Maturing a nanobody against a sirtuin-type domain, one variant at a time

The target was the deacetylase sirtuin-type domain-containing protein from Syntrophorhabdaceae, possibly one domain of a longer chain. The binder was a nanobody, a single antibody domain that reaches its target mainly through three loops, CDR1 to CDR3. Every structure and every effect on binding described here was computed by a structure prediction model that scored the interface; nothing was measured. Residues are numbered sequentially along each chain as shown.

Target sequence: MADNATDRTNIEHSETAQRYDRLRKSIPFIRKPNVLLLTCGISGTFPNEVPLILQMVKEFDAFNEGNDPWNEHDFGAFDFRGEMIFWKIDDHKGHEGYELVLTVMLASEY
Starting nanobody sequence: QVQLVESGGGLVQAGGSLRLSCAASGLTVSDYFMGWFRQAPGKEREFVAAILKDGRTLYADSVKGRFTISRDNSKNTQYLQMNSLKPEDTAVYYCAADDPGGRGPGRGIEYWGQGTQVTVSS

Predicted starting complex, target first:
């Protein structure tokens, strides 16, 4: 039945979301082979607010069909002091020595 | 040569609607991050909405539920439908495009349009 293939896909997305949530919820304690990257725009625009921005990434839960259509929790965005902040998780699968890479950036840097 | 040309701005009363268009040439809109930013007098440019290469849509909190971004790949054009307009939406609106393959953040938006004025009167 088509439902079996759809169910397996939904299970894979749910497992991905849980794995990515575990990474994000572990801020600031992200260690090899995972990595947290901050862009120049974040550190340059908000040099004294990085801990607050990272806490907002950690606590993010505003997923919807528009911004998270596969329900994988691999991307999010929120307003911070007149700037739109994006975060994303990429799975490098061990390439270049990295598994998961969490990047935090300004929308204008995407 | 990339060119982004905005249209559809104008004067409208509060509660009214406008649709902005951004016609692109020199790039394919479905291959890019496509977005709208706005700048009100005396304020810094701020994010409004975006449609990502993979079809995700993003909105600033101040416009969620009132604005809808879309694209028409056959016309190589993106649109911003603006409903329930408020005087606070008064600004110059800029179309923006950036290469989603950029893994080196900090470069800023690559391409900008000339801007189109939206004025919402009370």
């Amino acid at each position: 039945m088509a439902d079996n293939a759809t169910d397996r896909t939904n299970i894979e997305h749910s497992e991905t979301a849980q794995r990515y949530d575990r990474l994000r919820k572990s801020i600031p304690f992200i260690r090899k082979p995972n990595v947290l990257l901050l862009t120049c725009g974040i550190s340059g625009t908000f040099p004294n607010e990085v801990p607050l921005i990272l806490q907002m990434v950690k606590e993010f839960d505003a997923f919807n069909e528009g911004n998270d259509p596969w329900n994988e929790h691999d991307f999010g965005a929120f307003d911070f002091r007149g700037e739109m902040i994006f975060w994303k998780i990429d799975d490098h699968k061990g390439h270049e020595g990295y598994e998961l890479v969490l990047t935090v950036m300004l929308a204008s840097e995407y | 040569q990339v060119q982004l040309v905005e249209s559809g701005g104008g004067l409208v009363q509060a509660g009214g609607s406008l649709r902005l268009s951004c016609a692109a040439s020199g790039l394919t809109v479905s291959d890019y991050f496509m977005g709208w930013f706005r700048q009100a007098p005396g304020k810094e440019r701020e994010f409004v909405a975006a449609i990502l290469k993979d079809g995700r849509t993003l909105y600033a909190d101040s416009v969620k539920g009132r604005f809808t971004i879309s694209r028409d790949n056959s016309k190589n054009t993106q649109y911003l439908q603006m409903n329930s307009l408020k005087p606070e939406d008064t600004a110059v609106y800029y179309c923006a495009a950036d290469d989603p393959g950029g893994r080196g953040p900090g470069r800023g938006i690559e391409y900008w349009g000339q801007g189109t004025q939206v004025t919402v009167s009370s």

The modelled site on the target combined a greasy patch (Phe75, Ala77, Met84, Phe86) with a polar loop from Glu65 to Asp74 and a C-terminal stretch, Ala107 to Tyr110. Lys88, Asp90 and His92 lay along another edge. In the starting nanobody, Phe33 of CDR1 sat against the target's Phe86 and Tyr110. CDR2 supplied Leu52, Asp54, Arg56, Thr57 and Leu58, with Arg56 forming a salt bridge with the target's Asp74. CDR3 contributed Pro100, Pro105 and Ile109. Each variant below was built on the current lead, which at first was this starting nanobody.

1. The first variant combined p.Leu58Phe in CDR2 with p.Arg107Asp in CDR3. The variant's predicted affinity for the target decreased sharply, so the starting nanobody remained the current lead. Leu58 had rested on the target's Asn67, Phe75 and Phe86, while Arg107 had touched nothing steadily. The model could not place the variant with confidence, so its new contacts are unknown. One possible reason is charge: p.Arg107Asp put a negative side chain on a loop facing a target surface rich in acidic residues. The pair does not show which change did the harm.

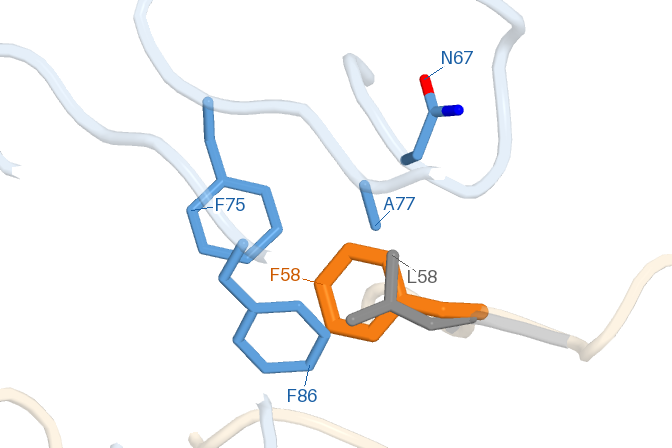
p.Leu58Phe, laid onto the earlier design's pose, with the old side chain in gray, the new one in orange and the target's Asn67, Phe75, Ala77 and Phe86 in blue. Throughout, dashed lines are the polar contacts of just the one model drawn; some don't hold up in repeat predictions, and the text doesn't count them.

2. The next variant joined p.Thr57Ile in CDR2 to p.Asp98Gly at the start of CDR3. Together they are expected to leave binding about as it was, and neither was carried forward. Thr57 had paired with the target's Gly66, backbone to backbone, and Ile57 kept that bond, probably because it does not depend on the side chain. Asp98 had only grazed Tyr110, and Gly98 lost even that. Elsewhere in CDR3, Arg103 settled against His92, and the backbone of Gly104 bonded to Lys88 and Asp90, yet these additions brought no clear predicted gain.

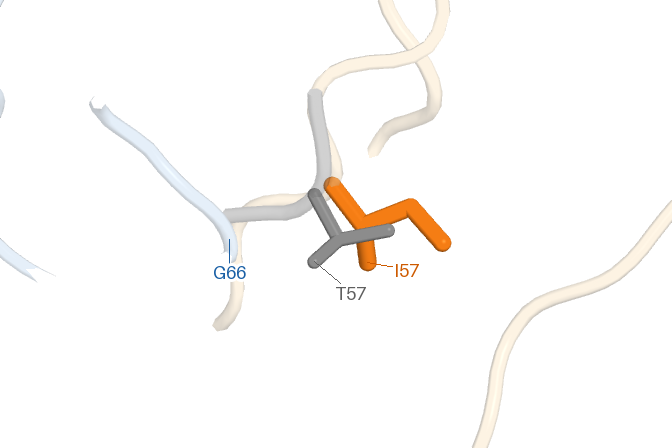
p.Thr57Ile beside the target's Gly66.

3. This variant paired p.Thr57Met in CDR2 with p.Gly106Tyr in CDR3. What the two produced, where the target is concerned, was much weaker predicted binding, and the current lead stood. Thr57 had held its backbone bond to Gly66, and Gly106 had lain close to the target's Glu109 with only a slight touch. No reliable placement came out for the variant. A likely reason is size, since tyrosine is far bulkier than the glycine it replaced beside the target, but the methionine cannot be cleared of blame.

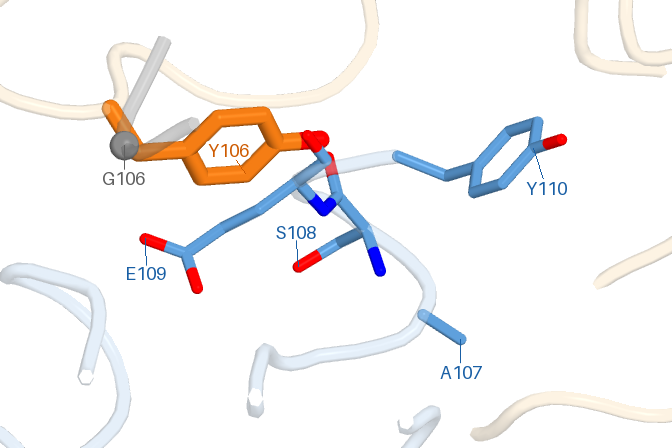
p.Gly106Tyr, laid onto the earlier design's pose, near the target's Ala107, Ser108, Glu109 and Tyr110.

4. Here p.Asp54Glu and p.Arg56Tyr, both in CDR2, were made together. So, the variant versus the current lead: the variant was predicted to bind far more weakly, and it was set aside. Arg56 had done several jobs at once. Its side chain bonded to the backbone of Asn67, lay against Asn67, Pro69 and Phe75, and bridged to the acidic Asp74. Asp54 had rested on Trp70. The variant's pose was too uncertain to read, but tyrosine carries no positive charge and could not have kept the salt bridge, which probably mattered. Glutamate keeps the charge of aspartate but is longer, and its share of the loss is unknown.

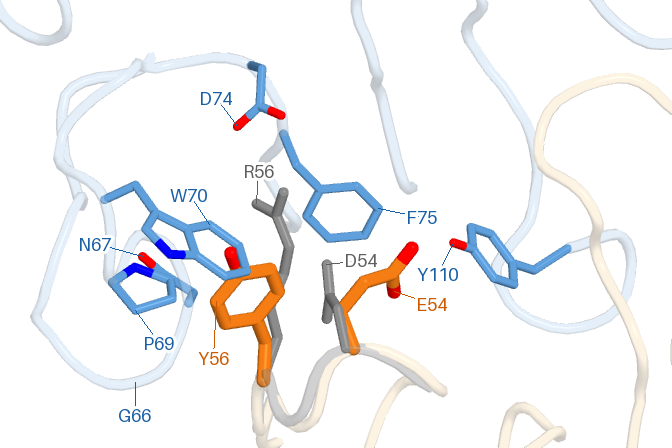
p.Arg56Tyr and p.Asp54Glu, laid onto the earlier design's pose, around the target's Asn67, Pro69, Trp70 and Asp74.

5. Two methionines entered CDR3 in this variant, as p.Asp99Met and p.Gly108Met. Versus the current lead, it is probably much the weaker binder, and the lead did not change. Asp99 had made no steady contact, whereas Gly108 had sat lightly beside the target's Ser108 and Glu109. The model gave no trustworthy pose. Gly108 may have had little room for a long side chain so near the target, though the variant does not separate the two changes.

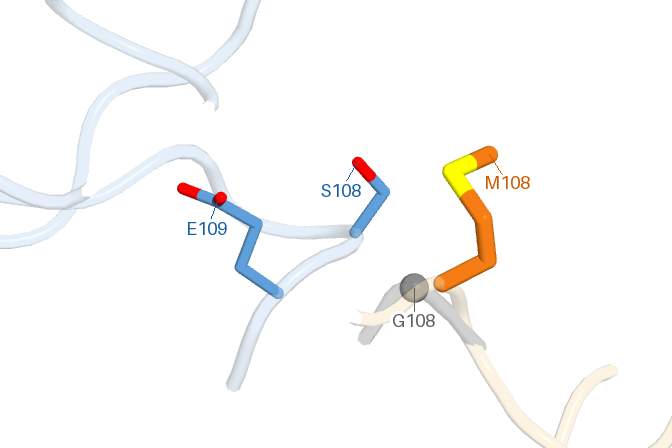
p.Gly108Met, laid onto the earlier design's pose, near the target's Ser108 and Glu109.

6. This variant shortened two greasy residues, with p.Leu58Val in CDR2 and p.Ile109Gly in CDR3. In this binder, the pair was not predicted to alter binding appreciably, and the lead was kept. Val58 stayed on Phe75 and Phe86, gave up Asn67, and reached Ala77 and Met84. Gly109 lost both the packing and the backbone bond that Ile109 had made with the target's Ser108. Valine is still greasy, which probably suited the patch and may have helped offset the loss at position 109.

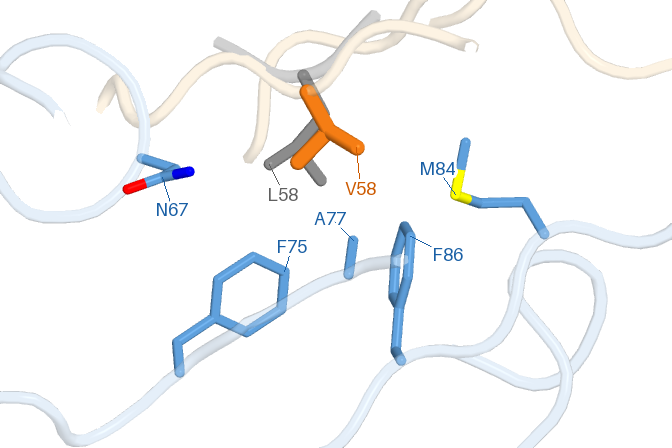
p.Leu58Val on the target's patch of Phe75, Ala77, Met84 and Phe86, with Asn67 nearby.

7. Both changes in this variant fell in CDR3: p.Arg103Tyr and p.Ile109His. The variant's predicted affinity for the target decreased greatly, and it was not carried forward. Arg103 had made no steady contact in this lead, while Ile109 had packed on Ser108 and shared a backbone bond with it. The variant could not be positioned confidently. Histidine is more polar than isoleucine, but glycine at the same position had cost little in company with another change, so the lost isoleucine alone is a poor explanation.

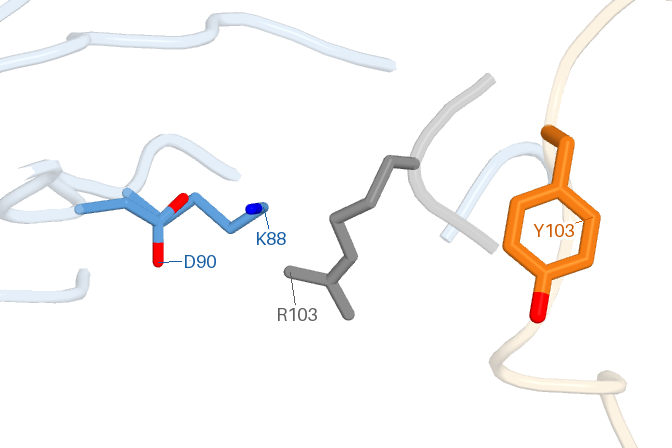
p.Arg103Tyr, laid onto the earlier design's pose, near the target's Lys88 and Asp90.

8. The next variant combined p.Arg103Asp with p.Pro105His, again in CDR3. The two are expected to leave binding much as it was, and the lead was retained. Asp103 came near Lys88 and Thr103 of the target, and its negative charge may have been welcome beside the lysine. His105 gave up the packing of Pro105 on Thr103 for faint touches on Thr39, Glu109 and Tyr110. In CDR2, Leu58 lost its contact with Asn67. Small gains and losses seem to have balanced.

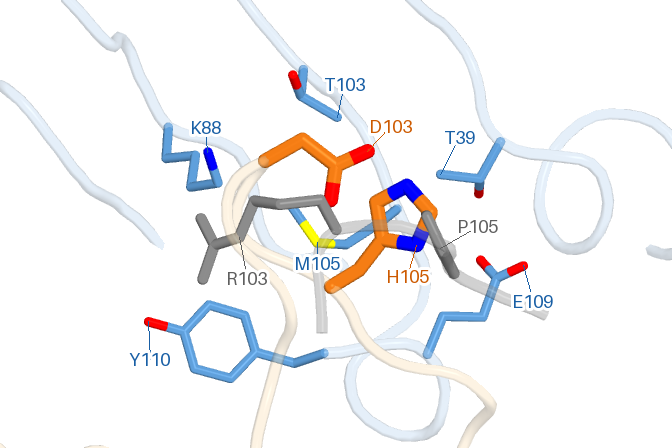
p.Pro105His and p.Arg103Asp, with the old binder laid onto the new pose, near the target's Thr39, Lys88, Thr103, Glu109 and Tyr110.

9. This variant brought p.Leu58Pro into CDR2 and p.Asp98Glu into CDR3. What they produced, where the target is concerned, was weaker predicted binding, and the lead remained. Leu58 had covered Asn67, Phe75 and Phe86, and Asp98 had only skimmed Tyr110. No dependable pose was available for the new side chains. Proline is rigid and may have disturbed the CDR2 backbone, but the glutamate changed at the same time.

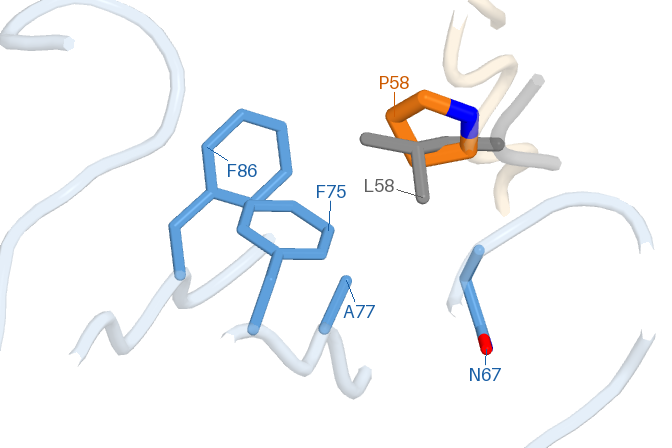
p.Leu58Pro near the target's Asn67, Phe75, Ala77 and Phe86.

10. Here p.Lys53Asp in CDR2 was joined to p.Asp98Gly in CDR3. So, the variant versus the current lead: the variant was predicted to bind far more tightly, and both changes were carried into a new lead. Lys53 had made no steady contact, whereas Asp53 formed a hydrogen bond with the target's Tyr110. Gly98 made no steady contact, but Arg103 now lay on His92 and the Gly104 backbone bonded to Lys88. Those two CDR3 contacts had also appeared with p.Asp98Gly in the second variant, without a clear gain. The new bond from Asp53 is therefore the likelier source of the improvement, though p.Lys53Asp was never tested alone.

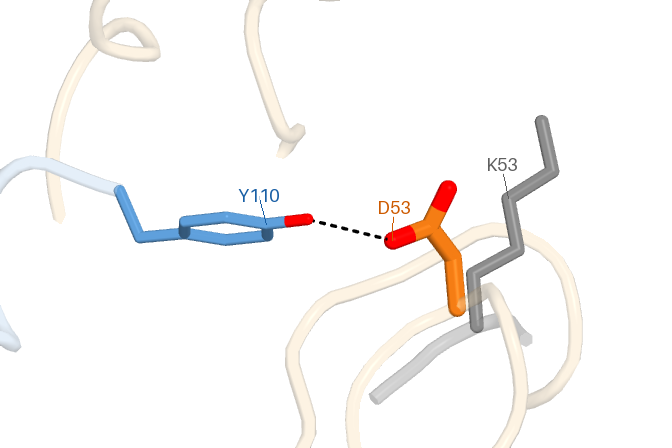
p.Lys53Asp beside the target's Tyr110.

11. Built on that new lead, this variant carried p.Thr57Tyr in CDR2 and p.Asp99Glu in CDR3. Versus the current lead, it is probably the stronger binder, by a plain margin, and it became the lead in turn. Tyr57 kept the backbone bond to Gly66 and also laid its side chain against that glycine. Leu52 gained contact with Phe86. Glu99 brushed Tyr110 just as Asp99 had. The larger aromatic surface of tyrosine probably helped, while the contacts give glutamate no visible role.

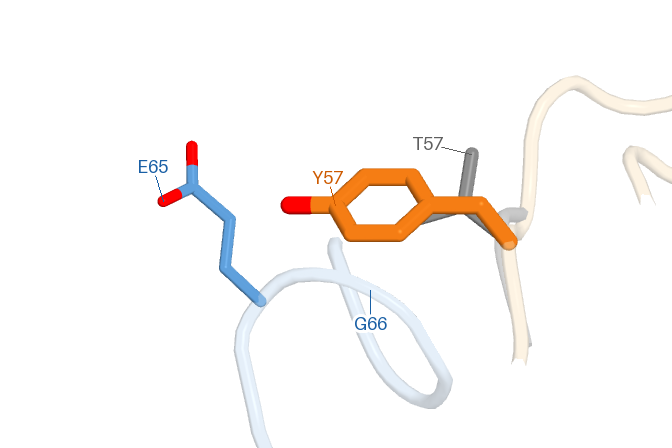
p.Thr57Tyr beside the target's Glu65 and Gly66.

12. This variant put p.Leu58Phe in CDR2 together with p.Gly104Tyr in CDR3. In this binder, the pair was not predicted to change binding noticeably, and the lead stayed. Phe58 held the same four neighbours as Leu58: Asn67, Phe75, Ala77 and Phe86. Both side chains are greasy, which probably explains the easy exchange. Tyr104 gave up the backbone bond to Lys88 but packed on Leu37 and His92. Phe33 gained Ala107, and Arg103 lost Asp90.

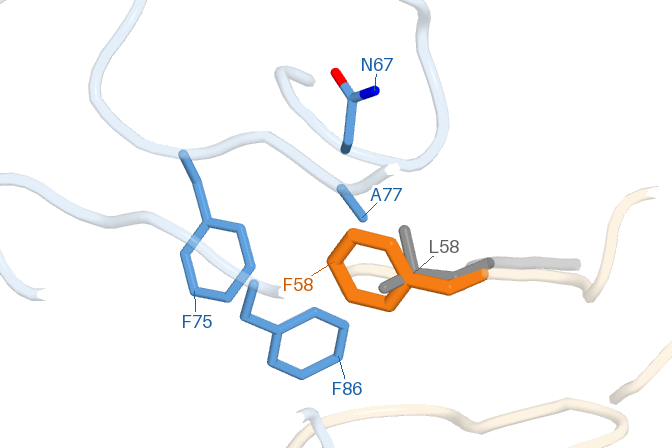
p.Leu58Phe on the target's Asn67, Phe75, Ala77 and Phe86.

13. The next variant combined p.Phe33Tyr in CDR1 with p.Glu99Thr in CDR3. Its predicted affinity for the target was maintained, and the lead was left unchanged. Tyr33 stayed on Phe86 and Tyr110, added Ala107, and used its side chain to bond to the Ala107 backbone. Thr99 still only brushed Tyr110. The Gly104 backbone gained a bond to Asp90, but Leu52 lost Phe86 and Asp53 lost its bond to Tyr110. The added polar contact may have paid for those losses.

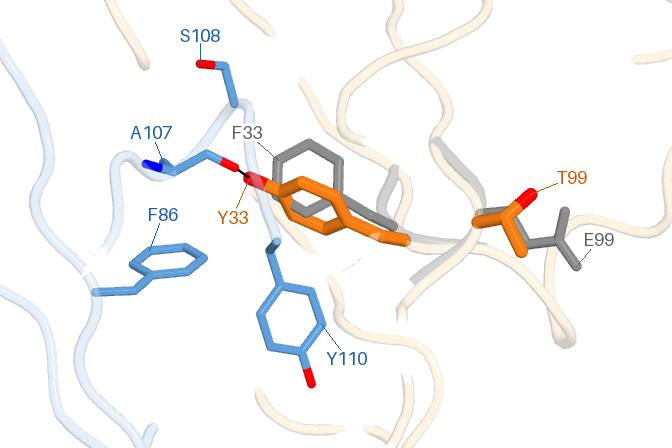
p.Phe33Tyr and p.Glu99Thr near the target's Phe86, Ala107, Ser108 and Tyr110.

14. Position 33 changed again in this variant, as p.Phe33Val, along with p.Gly102Thr in CDR3. The pair is expected to weaken binding, and it was not adopted. Val33 kept Tyr110 but lost Phe86, probably because it is smaller and lacks an aromatic ring. Thr102 lost the backbone bond to Lys88, which the neighbouring Gly101 took up. Leu52 lost Phe86, Asp53 lost its bond to Tyr110, and Arg103 lost Asp90. The two changes cannot be ranked.

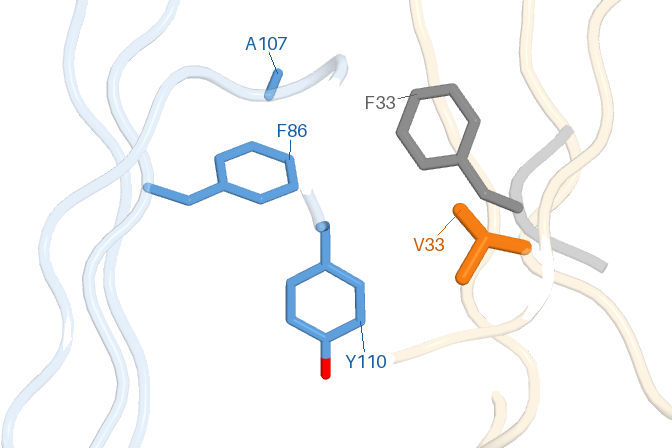
p.Phe33Val near the target's Phe86, Ala107 and Tyr110.

15. This variant altered two neighbours in CDR3, with p.Pro100Leu and p.Gly101Thr. What they produced, where the target is concerned, was far weaker predicted binding, and the lead held. Pro100 had packed on Tyr110, and Leu100 found no steady contact. Gly101 had paired with Tyr110 backbone to backbone, and Thr101 merely grazed Lys88. The contacts from Leu52 to Phe86, Asp53 to Tyr110 and Arg103 to Asp90 also went, while Gly104 gained a backbone bond to Asp90. Losing both direct holds on Tyr110 probably hurt most.

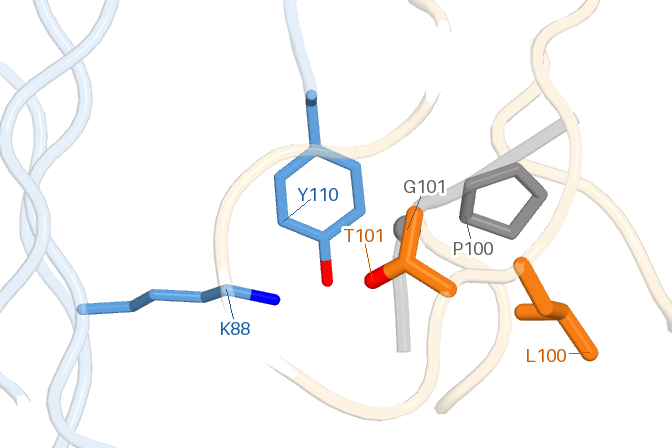
p.Pro100Leu and p.Gly101Thr near the target's Lys88 and Tyr110.

16. Here p.Arg56Met and p.Tyr59His were made together in CDR2. So, the variant versus the current lead: the variant was predicted to bind far more weakly, and it was dropped. Arg56 had kept its salt bridge with Asp74 and its bond to the Asn67 backbone, and in this lead it also covered Trp70. Tyr59 had only skimmed Asp79 and Met84. The model offered no firm pose, but uncharged methionine could not replace the salt bridge, a likely cause of the drop.

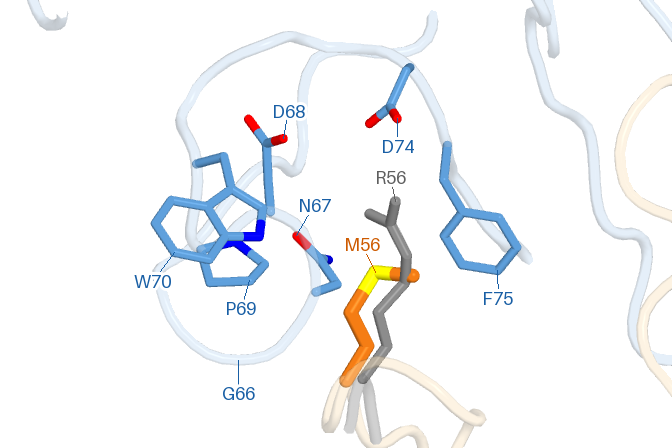
p.Arg56Met near the target's Asn67, Pro69, Trp70, Asp74 and Phe75.

17. The last variant joined p.Arg103Tyr to p.Gly108Thr, both in CDR3. Versus the current lead, it is probably much the weaker binder, so the lead did not change. Tyr103 rested on Asp90 and His92, just as Arg103 had. Thr108 still touched Ser108 lightly but lost its slight contact with Glu109. These contacts do not explain so large a drop.

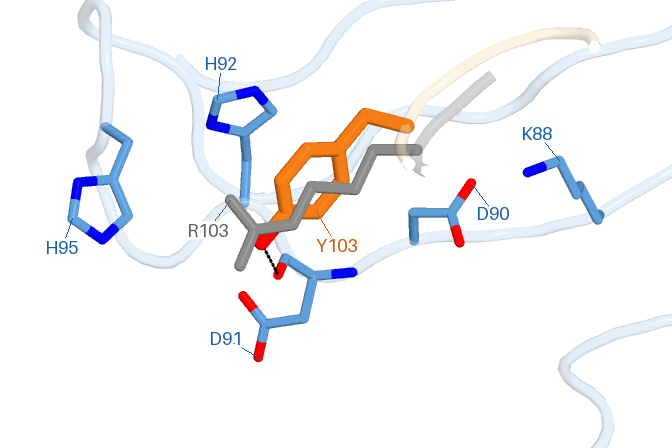
p.Arg103Tyr near the target's Lys88, Asp90, Asp91, His92 and His95.

The best design overall was the lead set by the eleventh variant. It carried p.Lys53Asp, p.Thr57Tyr, p.Asp98Gly and p.Asp99Glu, and was predicted to bind far more tightly than the starting nanobody.

Final nanobody sequence: QVQLVESGGGLVQAGGSLRLSCAASGLTVSDYFMGWFRQAPGKEREFVAAILDDGRYLYADSVKGRFTISRDNSKNTQYLQMNSLKPEDTAVYYCAAGEPGGRGPGRGIEYWGQGTQVTVSS

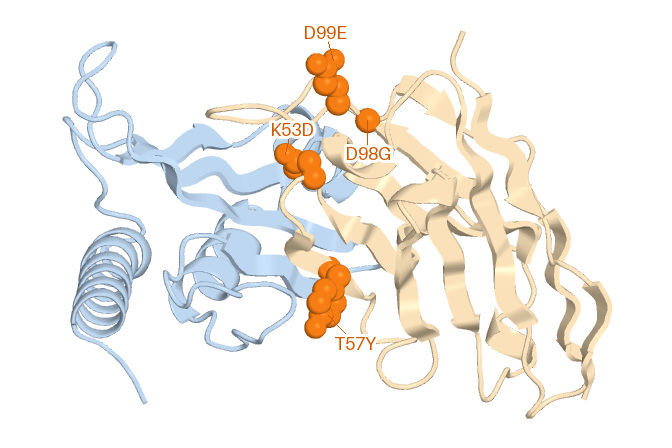
The whole final complex, with the target in pale blue, the binder in pale orange and the side chains that differ from the start as orange spheres.

What this target wants from a binder, as far as these predictions go, is a CDR2 that combines charge with greasy and aromatic surface. Position 56 favors arginine, which can reach Asp74 and the Asn67 backbone; both uncharged replacements came with large predicted losses, each alongside a second change. Position 53 appears to favor aspartate facing Tyr110, and position 57 favors tyrosine against Gly66. Position 58 accepts leucine, valine or phenylalanine over Phe75 and Phe86, whereas proline is a risk. In CDR1, position 33 favors an aromatic residue, either phenylalanine or tyrosine, over valine. In CDR3, the predictions favor keeping Pro100 and Gly101 against Tyr110, and they advise caution about adding side chains at Gly106 and Gly108, where every variant tried fared much worse. Gly104 tolerated a tyrosine. Arg103 is less clear, since aspartate was tolerated in the earlier lead, while tyrosine appeared only in variants that fell sharply. Because every variant carried two changes, these remain leanings to be tested one change at a time.